# A minibinder against a Donghicola response regulatory domain

A phenylalanine on a target β-strand marks this site, flanked by hydrophobic helical surfaces and an acidic loop. The target is a response regulatory domain-containing protein from Donghicola, and the binder is an 83-residue minibinder that meets it with helices 3 and 4. Every structure and outcome here is a computed prediction, and nothing has been measured in an assay.

Target sequence: MRVALIEDDDLHAEVVGRWMARESRVVFKRFHSATEFLDSLTSNDSDLPDVVFVDYHLGESTGAEFVTKIRGMTDARSDIGIVLFSGVDIVEFSEILEGLDVDGFLLKDDLSRERLTMVAGLAVQSSHRRQELSELKGR

Starting binder: SSEELEELERAVRESAEEARRNVGRVSAERPRRILRELRRAPSPSQRFRIVFLQIRRAKNDAEFYFYQHLFNALLQADRARRQ

Here is the predicted structure of the unmutated complex.
């Protein structure tokens, strides 16, 4: 499973990276920004991450803008699993999620190695279901 | 609508089964209670809020997995309705 992280905080990224390094079936890569991640993407399916974890607050931009950009792509890149990290109020978060095409979320307060791994696996399943539905509709 | 209610029931059942298969059983009361709450919710955002609160309150990994899987199912259902 190929896991990407978009996180500008080096300490948080280091913790996640150390957890992912303990997972023998995970290939992990950290990106400092959505721009860096997007610049690294190719149309080659074998190089795409299975899931990307993205901080909802990316400085002046939001994870919502990132989600919209990925889902607007016309090839396999649009089907990448996306998990939002969030520290926002539960009411604001539920309203933000209405209409977003994500495959999961994880509160920053709820992080653990086990929960991160569970959410990543669930997001990949969700991404595969979305891809299957798209193929049936002839997208 | 009747179709939405059937979809909610299926999502809850599948989530409980997936939790049992992958982590462990949740108390039978949990699927019944969450389904009741979801059926009364007026909007997708209220349904997301309901499940989100349970994820925060999860007592163990089986409950966490159950509610996370259910949340993802609700996200997929919302996306399908928007297309």
């Amino acid at each position: 499973m190929r896991v990407a992280l978009i996180e500008d905080d080096d300490l948080h990224a280091e913790v996640v990276g150390r957890w992912m390094a303990r997972e023998s079936r995970v290939v992990f890569k950290r990106f400092h920004s959505a721009t860096e991640f997007l610049d690294s993407l190719t149309s080659n399916d074998s190089d795409l991450p299975d899931v990307v974890f993205v901080d909802y607050h990316l400085g002046e931009s939001t994870g919502a803008e990132f989600v919209t950009k990925i889902r607007g792509m016309t090839d396999a890149r649009s089907d990448i699993g996306i998990v939002l990290f969030s520290g926002v109020d539960i009411v604001e978060f539920s309203e933000i999620l209405e209409g977003l095409d994500v495959d999961g979320f994880l509160l920053k307060d709820d992080l653990s190695r086990e929960r991160l791994t569970m959410v990543a696996g669930l997001a990949v399943q969700s991404s595969h279901r979305r891809q299957e539905l798209s193929e049936l509709k002839g997208r | 609508s009747s179709e939405e209610l059937e979809e909610l029931e299926r999502a809850v059942r599948e989530s409980a089964e997936e939790a049992r298969r992958n982590v462990g059983r949740v108390s039978a009361e949990r699927p019944r209670r969450i389904l009741r709450e979801l059926r009364r919710a007026p909007s997708p955002s209220q349904r997301f809020r309901i499940v989100f609160l349970q994820i925060r309150r999860a007592k163990n990994d089986a409950e966490f997995y159950f509610y996370q899987h259910l949340f993802n199912a609700l996200l997929q259902a919302d996306r399908a309705r928007r297309q």

All mutations are in the binder. Each trial is compared with the working design, the best so far, and its mutations are carried forward only if it improves on that design.

## The Met118 patch and the rim of the site

Trial 1 combines Ile55→Ala and Asp61→Phe. Ile55 rests on the target's strand phenylalanine, Phe105, and Asp61 on the target's Met118. The pair is computed to be strongly unfavorable. No reliable binding pose emerges, so lost packing at 55 cannot be separated from added bulk at 61.

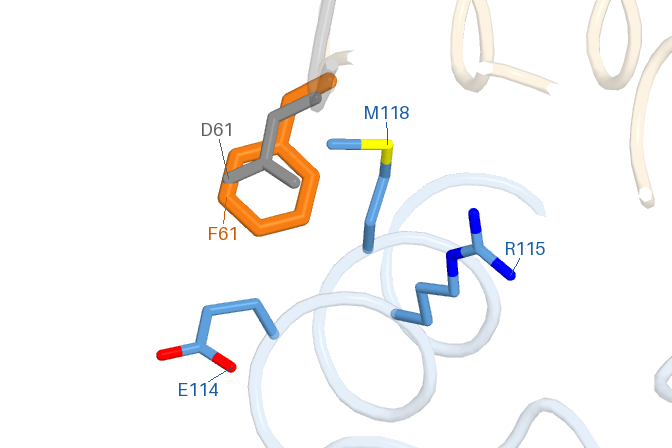
Asp61→Phe near the target's Glu114, Arg115 and Met118, with the old side chain gray, the new one orange and target residues blue. The close-ups each come from a single predicted structure, whose polar contacts are dashed; the text counts only contacts that most of the models share.

Trial 2 makes Arg56→Trp and Arg79→Asp. Arg56 touches the target's Leu107, while Arg79 forms a salt bridge with the target's Asp101 and lies close to its Arg130. This is computed to be highly unfavorable. Trp56 adds contact with the target's Ile90, and Asp79 pairs with Arg130 but now faces Asp101 with a like charge. That repulsion may contribute, as may packing lost along binder helix 3.

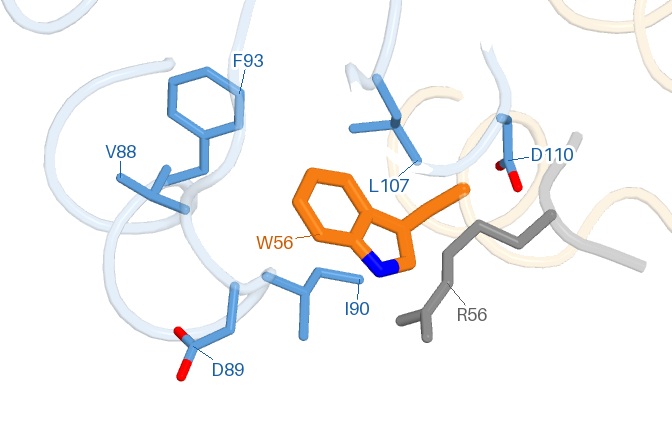
Arg56→Trp with the target's Ile90, Leu107 and Asp110.

In trial 3, Phe64→Trp accompanies Asn72→Ser. Phe64 sits against the target's Arg115, Met118 and Val119, and Asn72 hydrogen-bonds to the backbone of its Asp103. The computed effect is neutral. Trp64 also reaches the target's Leu106 and hydrogen-bonds to its Asp110, whereas the shorter Ser72 loses the backbone bond. Gain and loss may cancel.

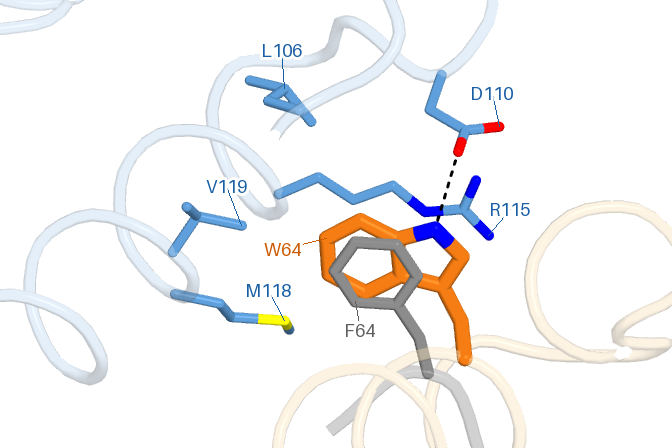
Phe64→Trp among the target's Leu106, Asp110, Arg115, Met118 and Val119.

Trial 4 pairs Arg49→Phe with Asp61→Met. Arg49 only grazes the target's Ile90, Val91 and Ser94, and Asp61 touches its Met118. The combination is computed to be unfavorable. Phe49 settles against Ile90 and Val91, and Met61 spreads over the target's Glu114, Arg115 and Met118. The added contacts do not explain the loss.

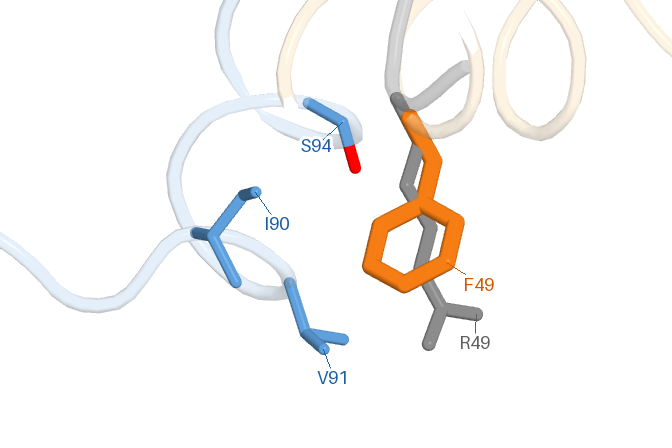
Arg49→Phe beside the target's Ile90, Val91 and Ser94.

## Around Ile90 and the Phe105 strand

Trial 5 introduces Phe48→Leu and Phe52→Tyr. Phe48 covers the target's Leu97 and Glu98, and Phe52 its Ile90, Phe93, Phe105 and Leu107. Together they are computed to make little difference. The Tyr52 hydroxyl bonds to the target's Leu107 backbone and Asp110, while Leu48 largely withdraws from the surface. The new hydrogen bonds may offset the lost packing.

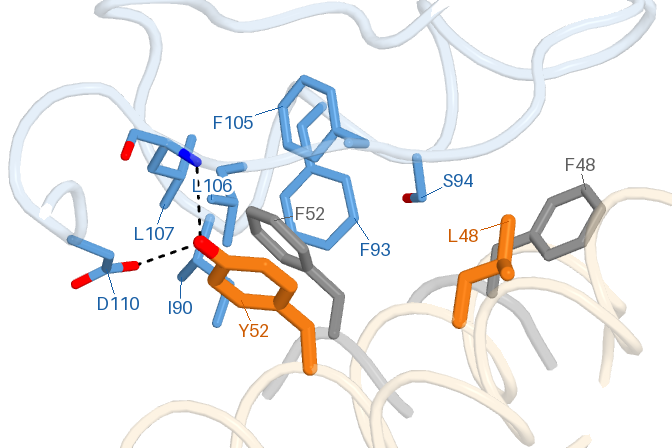
Phe52→Tyr and Phe48→Leu with the target's Ile90, Ser94, Phe105, Leu107 and Asp110.

Arg56→Val and Gln83→Trp make up trial 6. Arg56 lies on the target's Leu107, and the terminal Gln83 brushes its Lys137. The outcome is computed to be essentially unchanged. Val56 touches the target's Ile90 as well as Leu107, and Trp83 leans on Lys137, but binder residues 44, 45 and 48 lose contacts. Arginine seems replaceable at 56 in this setting.

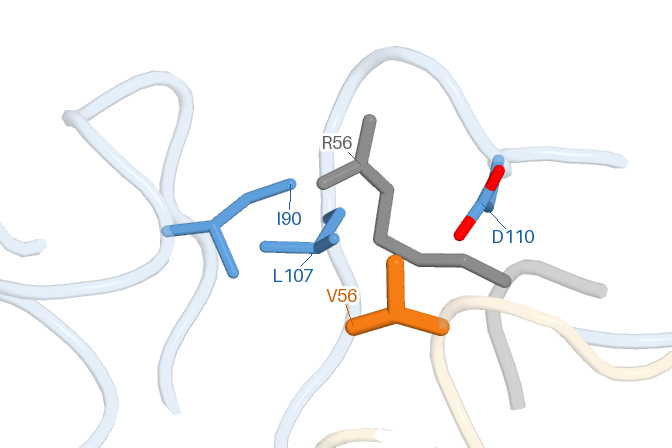
Arg56→Val near the target's Ile90, Leu107 and Asp110.

Trial 7 tests Ser45→Lys with Asn72→Arg. Ser45 nestles against the target's Glu95 and Glu98, and Asn72 bonds to its Asp103 backbone. These mutations are computed to be unfavorable. Lys45 hardly reaches the glutamates despite its complementary charge, and Arg72 bonds to the target's Ser126 instead. Ser72 also lost the backbone bond, with no net cost, so a poor fit of long side chains is the likelier explanation.

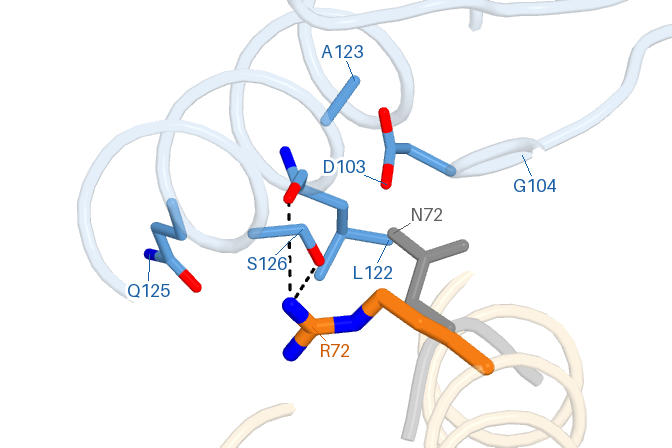
Asn72→Arg near the target's Asp103, Leu122 and Ser126.

Trial 8 brings Asp61→Tyr and Gln68→Arg. Asp61 meets the target's Met118, while Gln68 bonds to its Phe105 backbone and contacts its Val119 and Leu122. Here the change is computed to be very unfavorable. The binder cannot be placed with confidence, as in the other trial with an aromatic at 61. A long, charged arginine may also fit badly among the hydrophobic neighbors of 68.

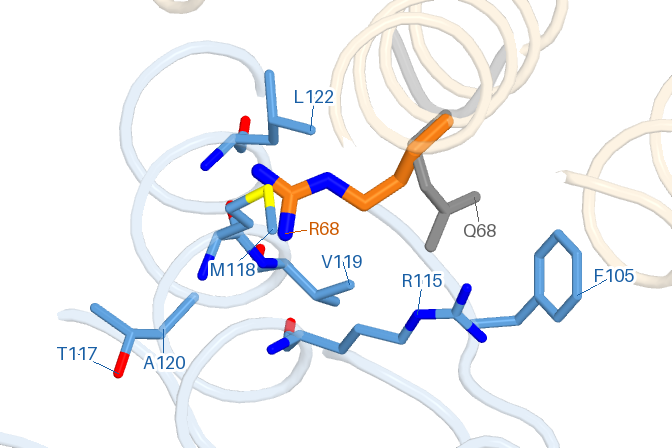
Gln68→Arg, laid onto the earlier design's pose, with the target's Phe105, Met118, Val119 and Leu122.

In trial 9 the mutations are Arg49→Val and Phe52→Ile. Arg49 skims the target's Ile90, Val91 and Ser94, and Phe52 spans its Ile90, Phe93, Phe105 and Leu107. The pair is computed to be neutral. Both new side chains touch Ile90, and Ile52 keeps Phe105, suggesting that branched aliphatic residues can cover this patch adequately.

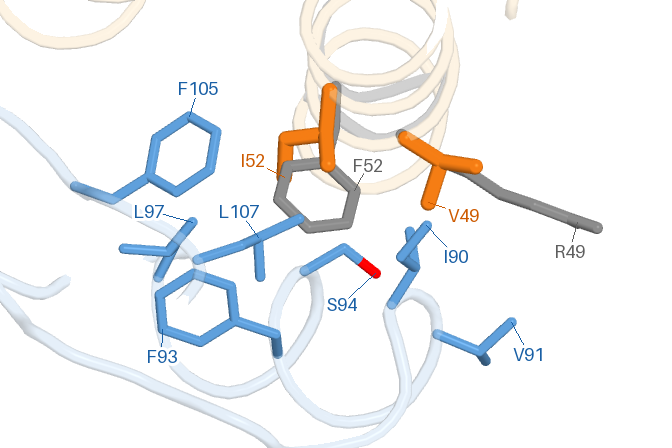
Phe52→Ile and Arg49→Val with the target's Ile90, Val91, Phe93 and Phe105.

Trial 10 joins Phe52→Tyr to Tyr65→Phe. Phe52 occupies the target's patch around Ile90 and Phe105, and Tyr65 lies over its Met118 and Leu122. The result is computed to be favorable, and both mutations enter the working design. Tyr52 again bonds to the target's Leu107 backbone and Asp110, while Phe65 keeps the tyrosine's contacts. The hydroxyl plausibly helps at 52, where it has partners, and is dispensable at 65, although neither mutation is tested alone.

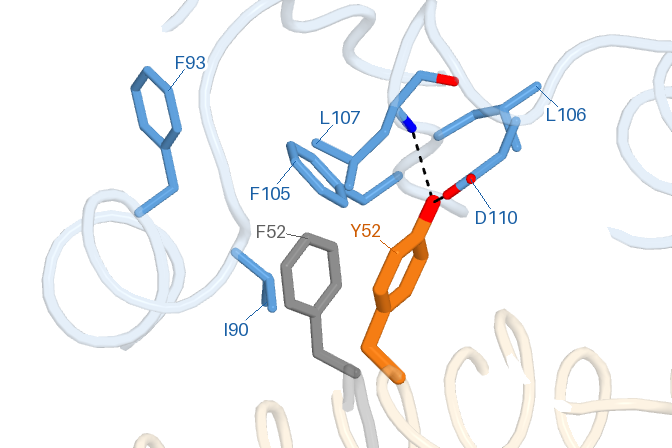
Phe52→Tyr among the target's Ile90, Phe105, Leu107 and Asp110.

## The Asp101 loop and its neighboring helices

Trial 11 applies Asp61→Pro and Asp78→Asn. Asp61 touches the target's Met118, and Asp78 bonds to its Gly99 backbone. No real change is computed. Pro61 shifts to the target's Glu114, and Asn78 bonds to the backbone of its Glu98. Proline is compact and often fits near the start of a helix, which may explain why it is tolerated at 61.

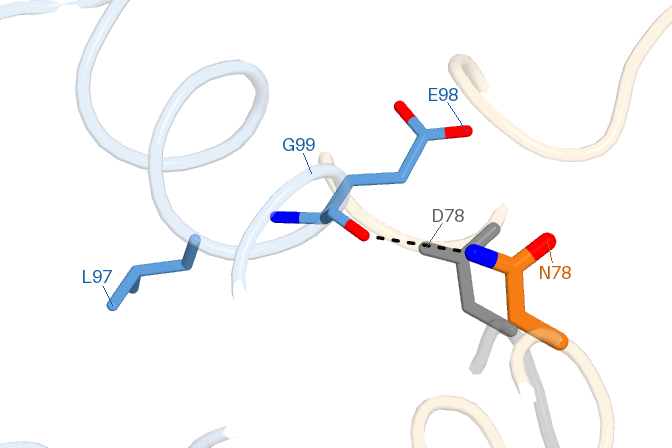
Asp78→Asn beside the target's Leu97, Glu98 and Gly99.

Trial 12 couples Glu18→Ile with Arg79→Asn. Glu18 has only marginal contact with the target's Gln125, while Arg79 holds the salt bridge to its Asp101. This is computed to be unfavorable. Ile18 makes no lasting contact, and Asn79 keeps a hydrogen bond to Asp101 without the charge pairing. Both replacements tried at 79 accompany losses, suggesting that its positive charge matters.

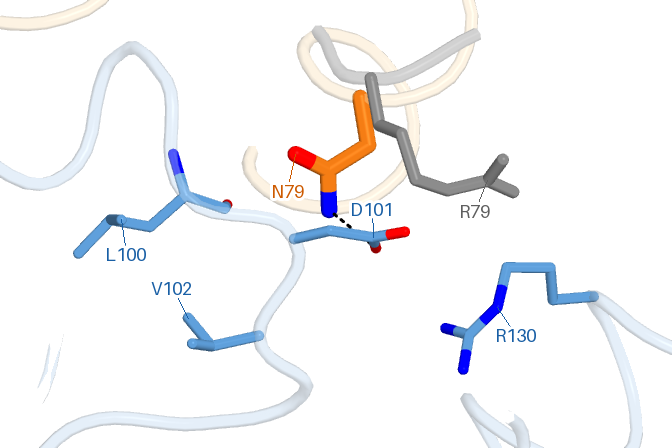
Arg79→Asn with the target's Asp101 and Arg130.

For trial 13, Ala16→His comes with Gln76→Leu. Ala16 is off the interface, and Gln76 hydrogen-bonds to the side chain and backbone of the target's Ser126. The pair is computed to be favorable and is carried forward. His16 also stays clear of the target, while Leu76 lies against its Arg129, Arg130 and Leu133. Leucine is the likelier contributor, since the aliphatic stems of arginines can extend a hydrophobic surface.

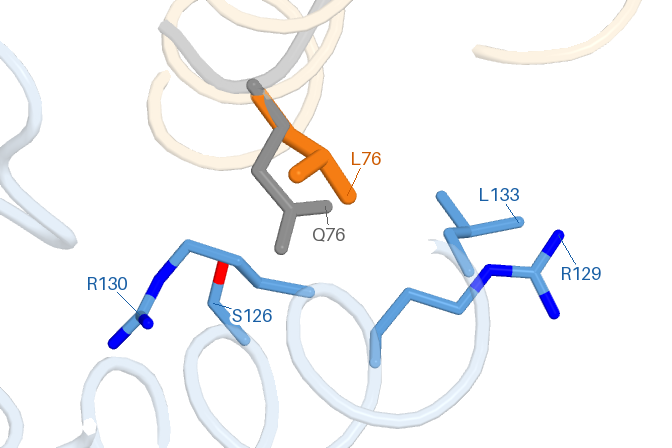
Gln76→Leu with the target's Ser126, Arg129, Arg130 and Leu133.

Trial 14 makes Ser45→Asp and Ala80→Ser. Ser45 now fits against the target's Ser94, Glu95 and Glu98, bonding to Glu98 through both backbone and side chain. Ala80 just brushes the target's Lys137. The mutations are computed to be unfavorable. Ser80 gains a backbone bond to Lys137, but Asp45 touches only the target's Leu97, and helix 3 rearranges its contacts. As lysine also failed to hold this spot, a small, neutral hydrogen-bond donor seems to suit it better than either charge.

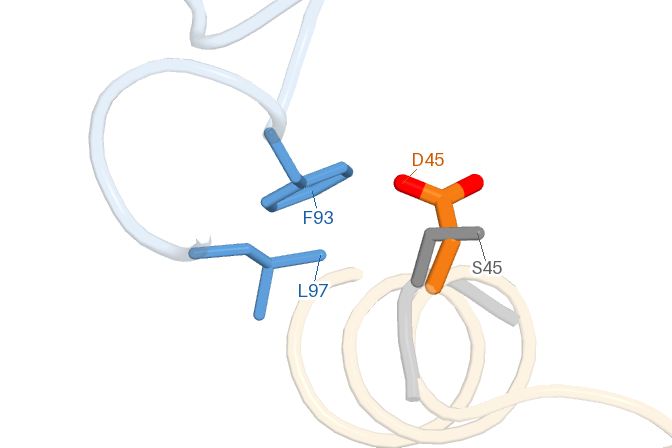
Ser45→Asp, with the old binder laid onto the new pose, near the target's Phe93 and Leu97.

Trial 15 combines Ala58→Leu and Leu75→Tyr. Ala58 is at the fringe, by the target's Arg115, while Leu75 sits against its Leu97, Val102 and Gly104. A strongly unfavorable change is computed. Leu58 finds no steady partner, and Tyr75 leaves the hydrophobic patch to bond with the target's Leu100 backbone and Asp101. Binder residues 44 and 45 lose contacts too, so the larger ring may disturb how the binder sits.

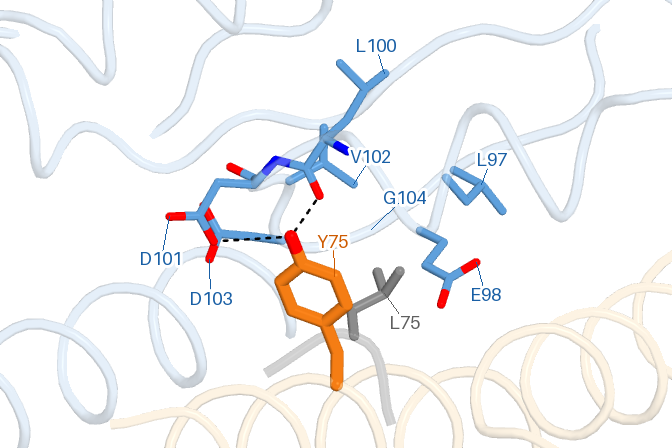
Leu75→Tyr along the target's Leu97, Leu100, Asp101, Val102 and Gly104.

In trial 16, Gln68→Ala is paired with Asp78→Asn. Gln68 contacts the target's Val119 and Leu122, and Asp78 bonds to its Gly99 backbone. This is computed to be favorable, and the working design takes both. Ala68 only grazes Leu122, and Asn78 bonds to the target's Glu98 backbone. Asn78 removes a negative charge near an acidic loop, but it brought no net gain in trial 11. Removing a polar group from hydrophobic surroundings at 68 may matter more, which would also fit the arginine result.

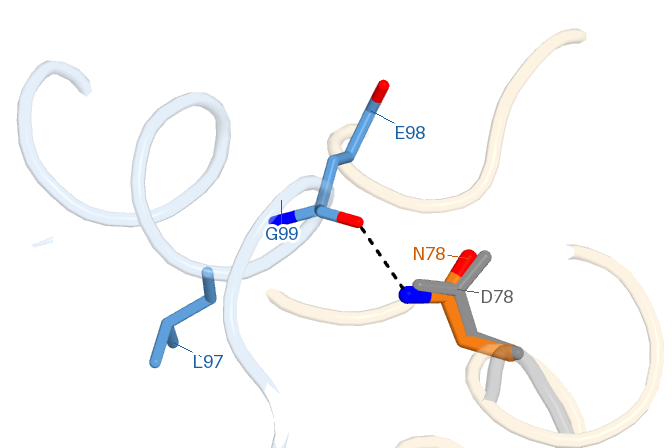
Asp78→Asn next to the target's Leu97, Glu98 and Gly99.

## The face of binder helix 3

Trial 17 introduces Ala11→Arg and Phe48→Leu. Ala11 has no stable target contact, and Phe48 covers the target's Ser94, Leu97 and Glu98. The pair is computed to be unfavorable. Arg11 stays off the target, Leu48 scarcely reaches the surface, and the binder's Ser45 loses a hydrogen bond to Glu98. Leucine appears too short here, a cost that the simultaneous gain of Tyr52 may have masked in trial 5.

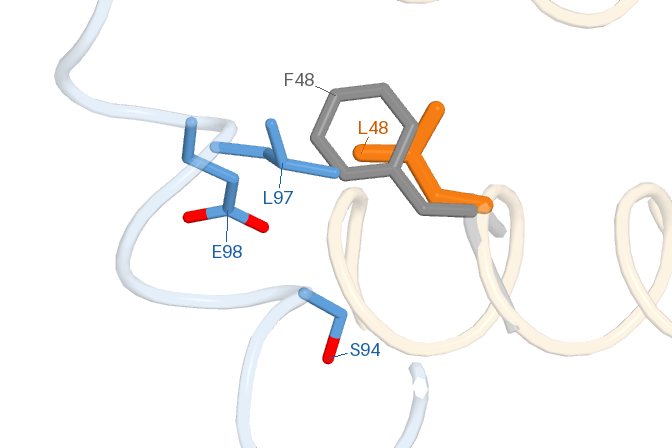
Phe48→Leu over the target's Ser94, Leu97 and Glu98.

Trial 18 tests Arg49→Tyr with Phe65→Leu. Arg49 now touches the target's Val91, bonds to its Ser94 and forms a salt bridge with its Glu95. Phe65 lies on the target's Met118 and Leu122. The computed effect is unfavorable. Tyr49 rests on the target's Ile90 and Val91 without the polar bonds, and Leu65 keeps the same neighbors. Both aromatics tried at 49 accompany losses while valine does not, so a ring may be unsuitable, although Leu65 could be responsible here.

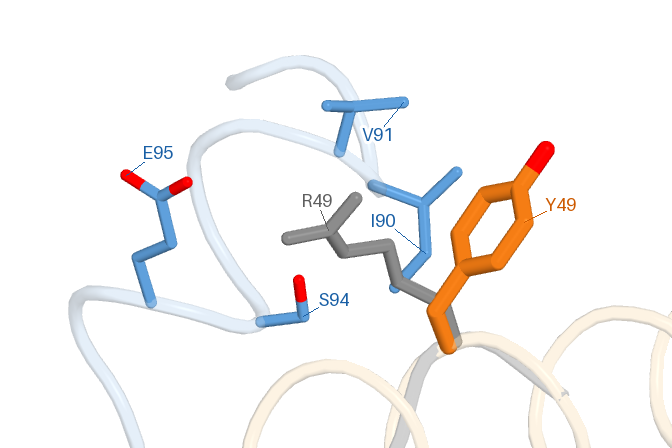
Arg49→Tyr with the target's Ile90, Val91, Ser94 and Glu95.

Trial 19 pairs Arg56→Asp with Phe65→Leu. Arg56 now forms a salt bridge with the target's Asp110, and Phe65 covers its Met118 and Leu122. This combination is computed to be unfavorable. Asp56 puts a like charge beside Asp110, a plausible penalty. Leu65 again keeps its partners, but its presence in both losing variants suggests it may cover them less well.

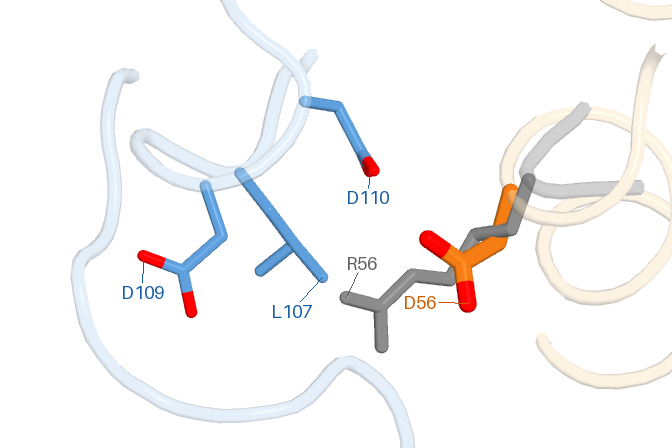
Arg56→Asp near the target's Leu107, Asp109 and Asp110.

## The whole interface

The best design comes from trial 16 and carries Ala16→His, Phe52→Tyr, Tyr65→Phe, Gln68→Ala, Gln76→Leu and Asp78→Asn. It is computed to be far more favorable than the start, with a confidently predicted interface.

Final binder: SSEELEELERAVRESHEEARRNVGRVSAERPRRILRELRRAPSPSQRFRIVYLQIRRAKNDAEFFFYAHLFNALLLANRARRQ

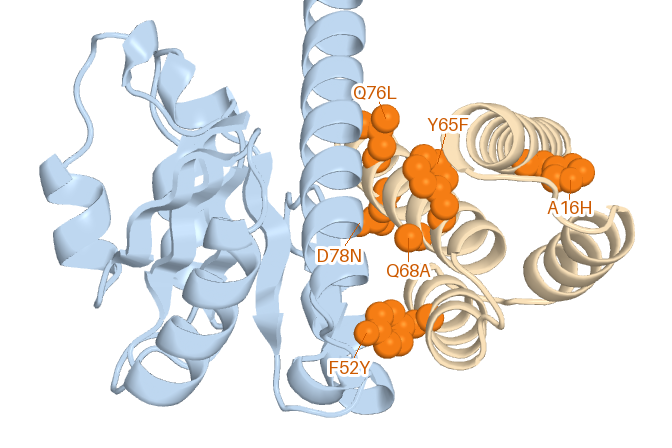
The final complex, with the target pale blue, the binder pale orange and side chains that differ from the start as orange spheres.

The predictions favor hydrophobic coverage with well-placed polar bonds, although paired mutations leave individual credit uncertain. On binder helix 3, they favor a small Ser45 at the target's Glu98, Phe48 over its Leu97, and Tyr52 lying on its Phe105 while bonding to its Leu107 backbone and Asp110. Arginines at 49 and 56 meet the target's Glu95 and Asp110, though valine was tolerated at each in the starting background.

On helix 4, the predictions favor aromatics at 64 and 65 over the target's Met118 patch, with Phe71 on its Leu97 and Phe105. They also favor a small Ala68, leucines at 75 and 76, a neutral Asn78, and Arg79 paired with the target's Asp101.

The predictions argue against large side chains at 61, aromatics at 49, tyrosine at 75, arginine at 68 or 72, either charge at 45, and shrinking the rings at 48 or 65. They also disfavor acidic residues at 56 and 79, where the target already presents aspartates.